User: I have a nanobody meant to bind thiopurine S-methyltransferase from Halochromatium salexigens, possibly shown here as one domain. How does the starting design sit on it?
Target sequence: MGLYRAGKRESLPRDVRHLAKLLPDGVRSLLITLEYDQSRMKGPPFSVAEREVRTLFEPSFQVETLSVFDALAESPRFRARGLEALSERIYRLQRCARTP
Starting nanobody: DVQLQASGGGSVQAGGSLRLSCVASQNIDDEYVLGWYRQVPGSQRERVALIFEDAPFYAGSVEGRFTISRDNAKNSIYLQMNNLKPEDSAVYYCRAVLKKAYWGQGTQVTVSS

The two are predicted to dock like this:
């Protein structure tokens, strides 16, 4: 039972591997990400596309997209930086059972 | 569209408790991700607690002190806030998300030391 967000982009694969080692089989967590044009804004929070989430997490987790939400209108900091699109995504992650 | 009406904010001293309520204009079923967010002027709105089905999820800063719950019969979402700290002072917004996000109007929580 955790509420996670991406920290630094270059450490994300390591953070996912760390979570996969630590979490017991079957444990559920929520992951919240933003998706936007990373060339327009550096972060944090960093842009993580759904395809990236699935590539990183599906080796060890079941990934279910729970919501995709257009967050631009409610994000004055990001609008001020000139973003034309911003989505928030919420995923449920369930740690897969480890099989020899 | 879902309309959300937030209430229960107020002023308390540090260590005190408050219970926030949010009533939805329509039935909110288990497919919605429900939650509470908070915002201090000049800062981004931050996630405090989410609930999906019957499973709650908390930001680390409030875990153990805050409890999110839902009552489908009353179309309501709650946030019980215990052991409040001055850094918990903010406008609190409830949220319901399915294909679109619906927000309450906010309720002010002020915690004095």
């Amino acid at each position: 039972m955790g509420l996670y967000r991406a920290g630094k982009r270059e450490s994300l694969p390591r953070d996912v591997r760390h979570l996969a080692k630590l979490l017991p089989d079957g444990v559920r967590s929520l992951l919240i990400t933003l998706e936007y044009d990373q060339s327009r804004m550096k972060g944090p929070p960093f842009s993580v596309a759904e395809r990236e989430v699935r590539t990183l997490f599906e080796p060890s987790f079941q990934v279910e997209t729970l919501s995709v939400f257009d967050a631009l209108a409610e994000s004055p900091r990001f609008r001020a930086r000139g973003l034309e699109a911003l989505s928030e995504r919420i995923y449920r992650l369930q740690r897969c059972a480890r099989t020899p | 569209d879902v309309q959300l009406q937030a209430s229960g904010g107020g002023s308390v001293q540090a260590g005190g408790s408050l219970r926030l309520s949010c009533v939805a204009s329509q039935n909110i079923d288990d497919e919605y991700v429900l939650g509470w967010y908070r915002q201090v002027p000049g800062s981004q709105r931050e996630r405090v607690a989410l609930i999906f089905e019957d499973a709650p999820f908390y930001a680390g800063s409030v875990e153990g002190r805050f409890t999110i719950s839902r009552d489908n019969a009353k179309n309501s979402i709650y946030l019980q806030m215990n052991n409040l700290k001055p850094e918990d002072s903010a406008v609190y917004y409830c949220r319901a998300v399915l294909k679109k996000a619906y927000w309450g109007q906010g309720t002010q929580v002020t915690v004095s030391s």

Expert: The model gives no reliable placement for it, so no starting contact can be trusted. Structures and outcomes here are both computed, and real binding could turn out differently from what the models predict. Residues are counted straight along each sequence, not by an antibody numbering scheme. Each candidate is compared with the running best, which for now is this starting design.

User: Take L50R/V97Y first: L50 is in CDR2 and V97 in CDR3. What happens?

Expert: The pair is predicted to weaken binding, so the starting design stays the running best. L50R swaps an oily side chain for a charged one, and V97Y brings in a much bulkier ring. Neither version has a trustworthy pose, so the contacts can't explain the drop or divide the blame.

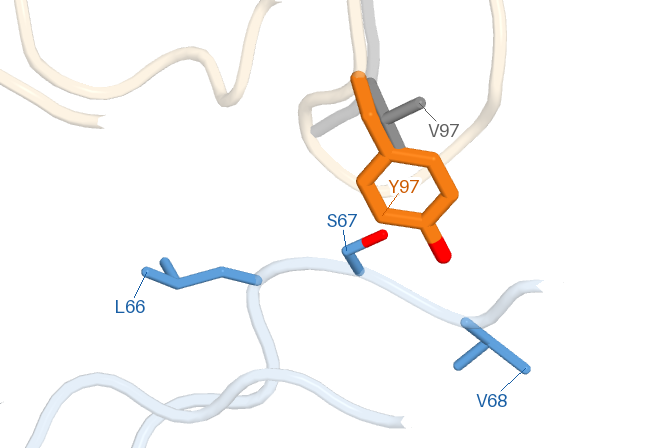
V97Y in close-up, with the old side chain gray, the new one orange and target residues L66, S67 and V68 blue. Dashes in these pictures mark polar contacts in a single prediction; the text goes by what most predictions agree on, which may be fewer bonds.

User: What about F52I/F57L, both in CDR2?

Expert: Predicted binding is weaker, and neither substitution is kept. Both replace an aromatic ring with a smaller, still oily chain. Loss of the rings may matter, but without a dependable pose before or after, that is a guess, and the two effects can't be separated.

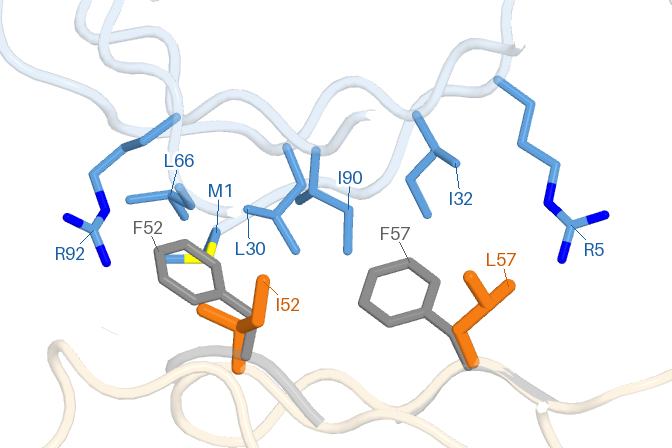
F52I and F57L near target residues M1, R5, L30, I32, L66, I90 and R92, with the old binder laid onto the new pose.

User: Suppose position 52 keeps a ring, as in F52Y/Y58F?

Expert: Predicted binding is about unchanged, and the running best stays as it is. The pair adds a hydroxyl at binder position 52 and removes one at 58, leaving both rings in place. That similarity may be why little changes, though no reliable contacts are available to test the idea.

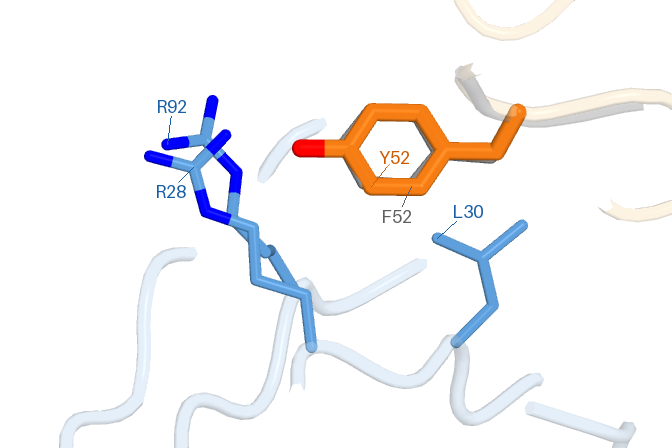
F52Y beside target residues R28, L30 and R92, with the old binder laid onto the new pose.

User: And V33T, in CDR1?

Expert: This substitution is predicted to weaken binding, so V33 remains. Threonine is close to valine in size but more polar, which suggests that this spot prefers an oily side chain. The poses are too uncertain to show what either residue touches.

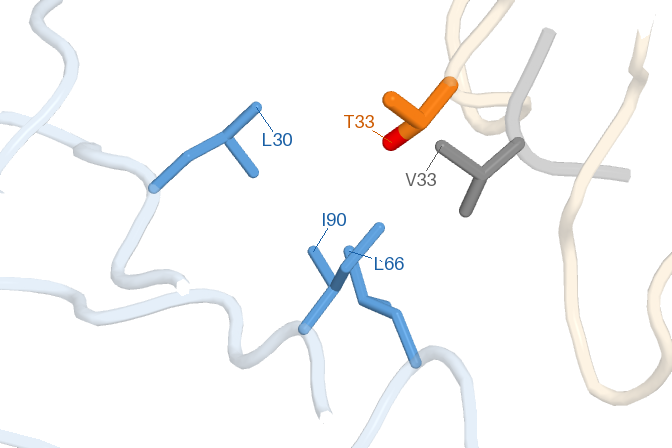
V33T near target residues L30, L66 and I90.

User: How does F57I/K99W do, joining CDR2 and CDR3?

Expert: Predicted binding is weaker again, and the running best is unchanged. F57I gives up a ring, while K99W trades a positive charge for a large aromatic side chain. Either could be responsible; no dependable contacts settle it.

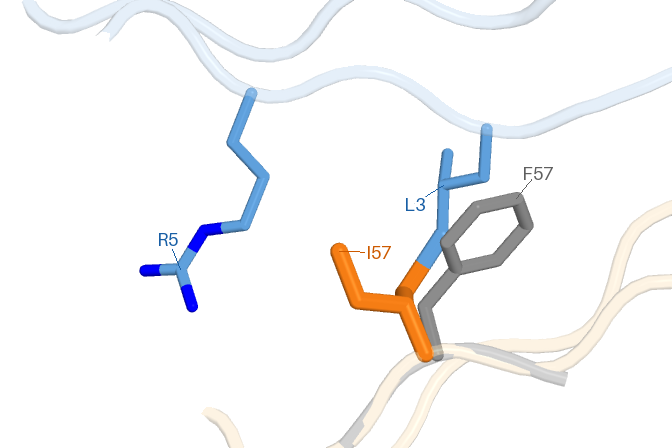
F57I near target residues L3 and R5, with the old binder laid onto the new pose.

User: Would smaller, more polar side chains suit CDR2, as in L50S/F52T?

Expert: They are predicted to weaken binding, and the candidate is set aside. Both substitutions remove oily bulk, a plausible cause of the loss. With no trustworthy pose on either side, the share of each stays unknown.

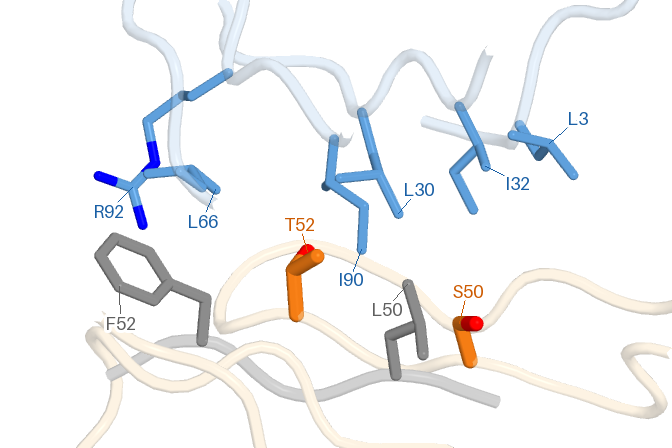
L50S and F52T near target residues L3, L30, I32, L66, I90 and R92.

User: A59T changes a small residue late in CDR2. Does it matter?

Expert: Hardly: predicted binding stays about level, and A59 is retained. T59 makes no lasting contact with the target, which fits the small effect. The earlier pose is too uncertain to say what A59 was doing.

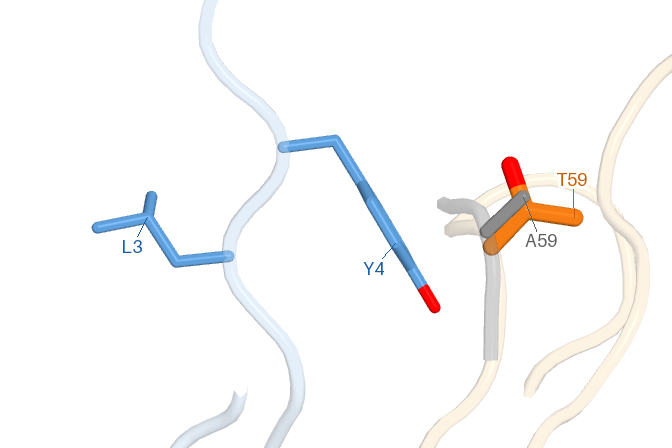
A59T near target residues L3 and Y4.

User: Now A55E/P56G, two neighbors in CDR2?

Expert: This candidate is predicted to strengthen binding by a large margin, and both substitutions carry forward into a new running best. Binder E55 lies against target R28 and forms a salt bridge with it, a natural match of opposite charges. G56 has no steady contact. The gain belongs to the pair for now, since neither substitution has been tried alone.

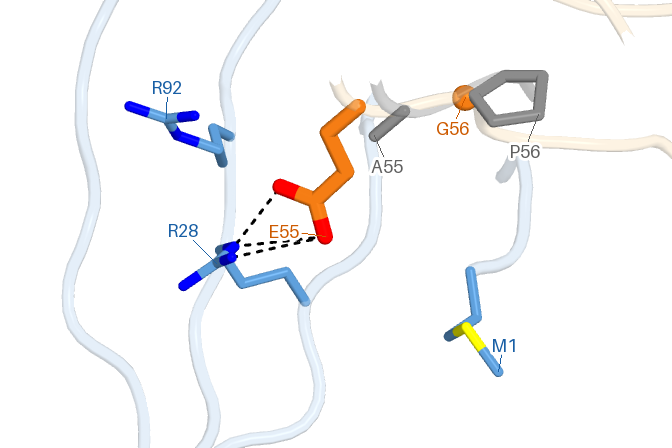
A55E and P56G near target residues M1, R28 and R92.

User: On that running best, F57 now has visible contacts. What does F57N do?

Expert: It is predicted to weaken binding severely, so F57 stays. The phenylalanine rests against target residues M1, L3, R28, S29 and L30. With N57, the model no longer offers a reliable pose. A small polar side chain probably can't replace the ring's broad oily surface.

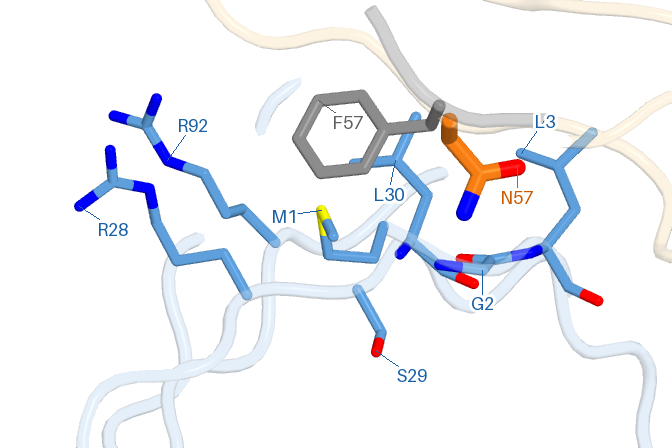
F57N near target residues M1, G2, L3, R28, S29, L30 and R92, with the variant laid onto the earlier design's pose.

User: Does the charge at position 55 matter? Try E55Q.

Expert: Predicted binding is far weaker, and E55 is kept. Glutamine is nearly the same size as glutamate but has no charge, so it can't form the salt bridge with target R28. The reliable pose disappears too. This supports a real role for E55 in the gain from A55E/P56G, while G56's share remains open.

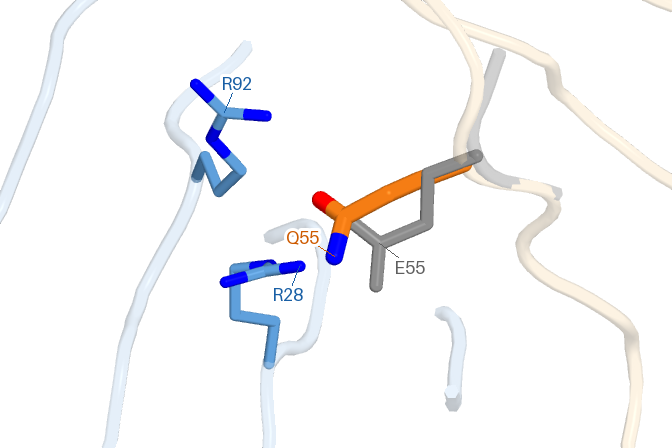
E55Q near target residues R28 and R92, with the variant laid onto the earlier design's pose.

User: What does F52Y/E53I do in CDR2?

Expert: The pair is predicted to weaken binding and isn't adopted. Before, binder F52 touches target L66 and R92, while E53 forms a salt bridge with R92. Afterward the binder sits differently: Y52 contacts R28, S29, L30 and R92, with a hydrogen bond to R92, and I53 lies against R28. Losing the acid's charge pairing may cost more than the new contacts return, but the pair alone can't prove it.

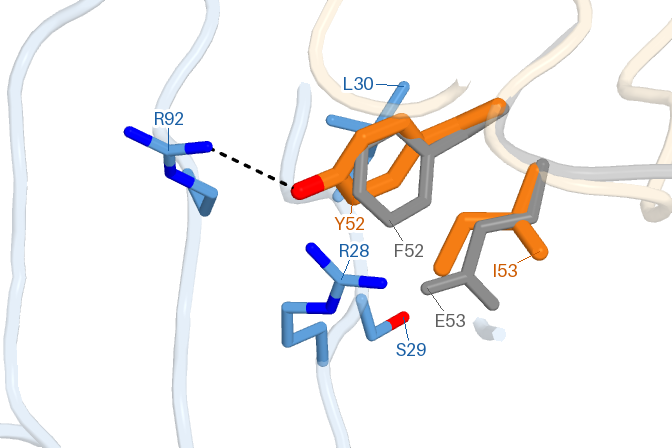
F52Y and E53I near target residues R28, S29, L30 and R92, with the old binder laid onto the new pose.

User: Then what does F52Y do alone?

Expert: Very little: predicted binding is about the same, and F52 stays in the running best. Either ring rests against target L66 and R92, so the matching contacts fit the result. It also makes E53I the likelier source of the previous pair's loss.

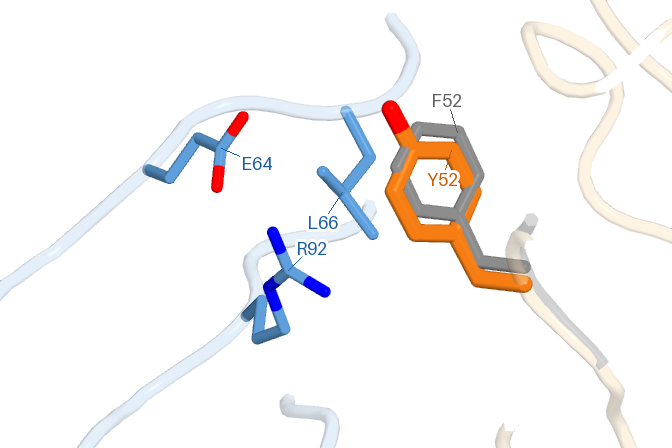
F52Y near target residues E64, L66 and R92.

User: And K99N, in CDR3?

Expert: Predicted binding holds about steady, and K99 is retained. The lysine only grazes target V68, F69 and D70; N99 lightly meets V68 and F69. Binder W103 gains a contact with target E74, without a clear change in the prediction. A position with such slight contact may simply have little influence.

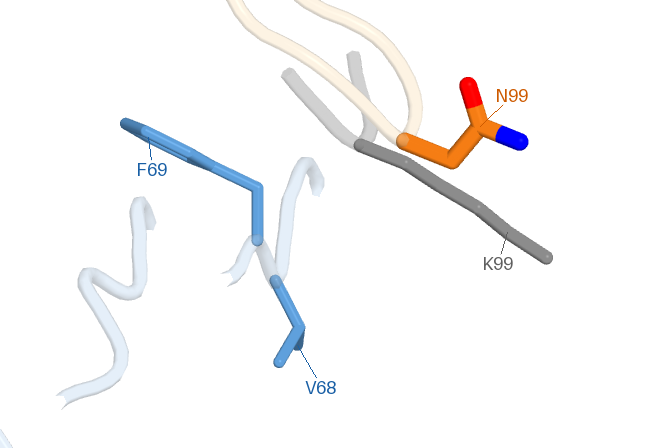
K99N near target residues V68 and F69.

User: How about E55Q/F57H, changing two CDR2 positions together?

Expert: The pair is predicted to weaken binding, so E55 and F57 remain. Q55 swaps the salt bridge for a hydrogen bond to the backbone of target R28. H57 still touches L3, S29 and L30 but loses M1 and R28. Binder E53 gains a salt bridge with R28, while L98 loses its backbone hydrogen bond to target S67. Weaker charge pairing and a smaller ring could both contribute. The contacts don't explain why the drop is milder than for E55Q alone.

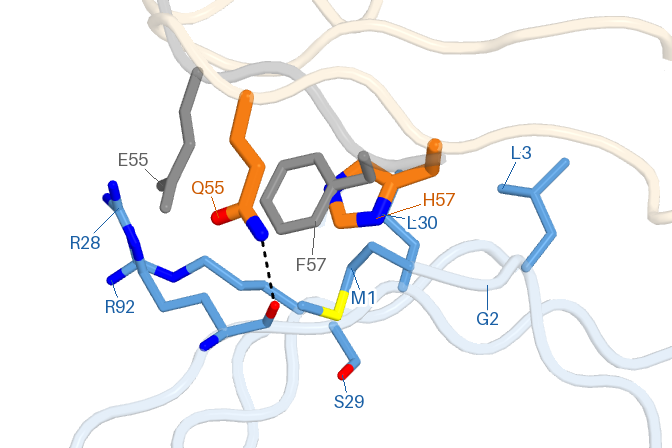
E55Q and F57H near target residues M1, G2, L3, R28, S29, L30 and R92.

User: What if F52Y is combined with V97M in CDR3?

Expert: Predicted binding is stronger, and F52Y/V97M becomes part of the running best. Y52 keeps the contacts F52 had with target L66 and R92. M97 reaches I90 as well as F69, the one residue V97 touched, and binder R95 gains a salt bridge with target E74. Because F52Y alone changed little, V97M is the likelier source of the gain, perhaps through its longer oily chain, though a joint effect is possible.

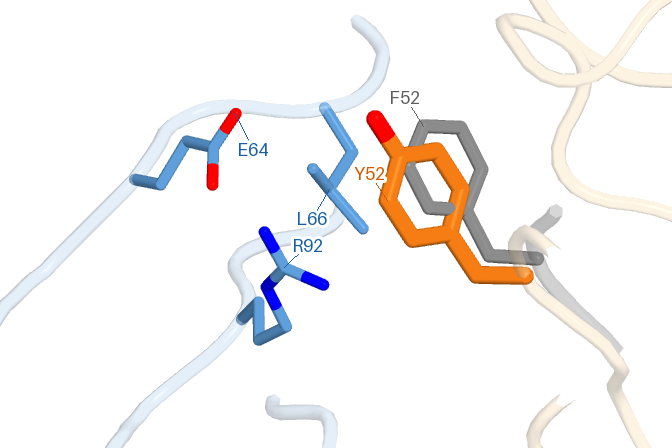
F52Y near target residues E64, L66 and R92.

User: And L98K, the neighboring CDR3 position?

Expert: The substitution is predicted to strengthen binding, and K98 joins the running best. The contacts don't say why. The backbone at 98 keeps its hydrogen bond to target S67 but loses a backbone-to-backbone one with V68, and the lysine side chain shows no target contact of its own.

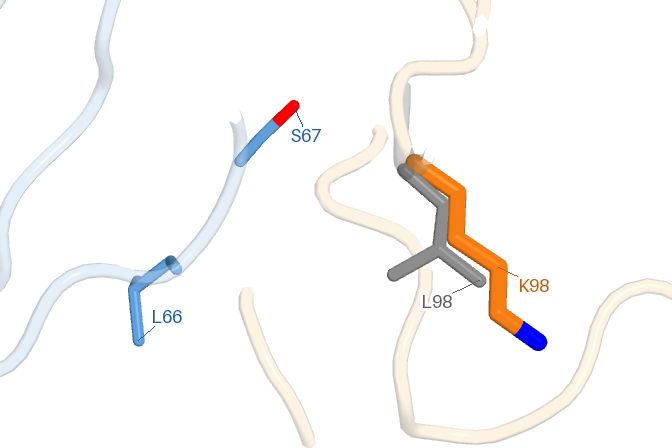
L98K near target residues L66 and S67.

User: Could F57V keep enough oily character in CDR2?

Expert: Apparently not: it is predicted to weaken binding greatly, and F57 stays. In the running best, F57 touches target M1, R28, S29 and L30; V57 reaches just G2 and L30. Valine is oily but much smaller, so lost contact area is a reasonable explanation.

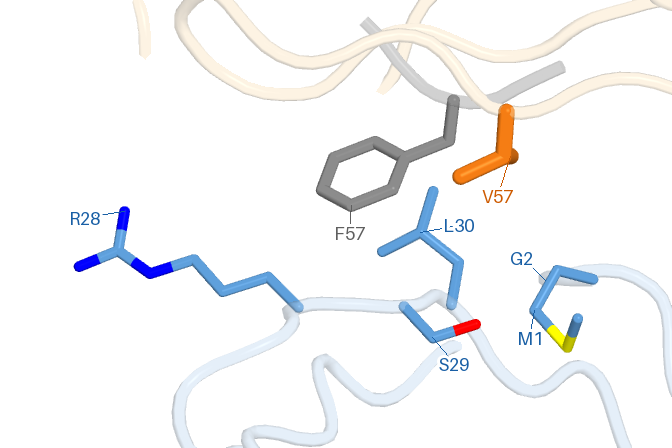
F57V near target residues M1, G2, R28, S29 and L30.

User: Which design comes out best overall, and what does this target want from a binder?

Expert: The best is the running best with A55E, P56G, F52Y, V97M and L98K, predicted to bind far more strongly than the start and now given a confident modelled interface.
Final nanobody: DVQLQASGGGSVQAGGSLRLSCVASQNIDDEYVLGWYRQVPGSQRERVALIYEDEGFYAGSVEGRFTISRDNAKNSIYLQMNNLKPEDSAVYYCRAMKKKAYWGQGTQVTVSS

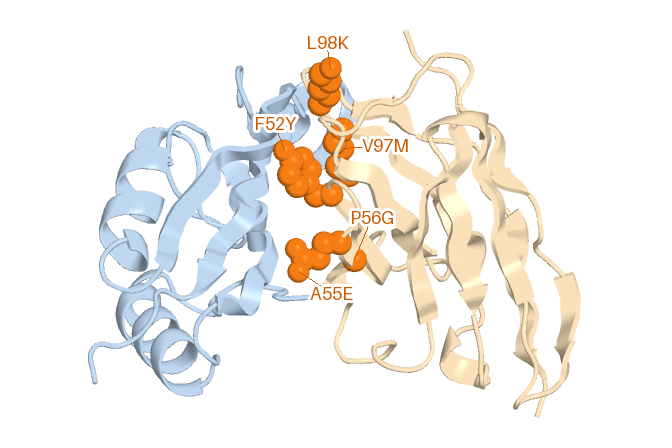
The whole final complex, with the target pale blue, the binder pale orange and side chains that differ from the start shown as orange spheres.

The predictions favor pairing acids in CDR2 with the target's arginines: E55 with R28, and E53 with R92. Removing the charge at 55 was costly; the case for E53 is less certain, because E53I was tried only with F52Y.

They also favor a phenylalanine at 57, against target M1, R28, S29 and L30. Asparagine and valine each did much worse there, while leucine, isoleucine and histidine appeared only in weaker pairs. Position 52 accepts phenylalanine or tyrosine against L66 and R92; isoleucine and threonine there also came only in weaker pairs.

Oily side chains seem to suit the strand surface: V33 against L66 and I90, L50 against L30 and I32, and M97 against F69 and I90. Threonine at 33 was unfavorable, as were the pairs containing arginine or serine at 50, or tyrosine at 97.

Binder R47 pairs with target E88, and R95 with E74 and E88, though neither arginine was varied. Lysine at 98 is favored for reasons the contacts don't show. Positions 59 and 99 look more tolerant, at least of A59T and K99N. Above all, the predictions advise against losing the charge at 55 or the large ring at 57.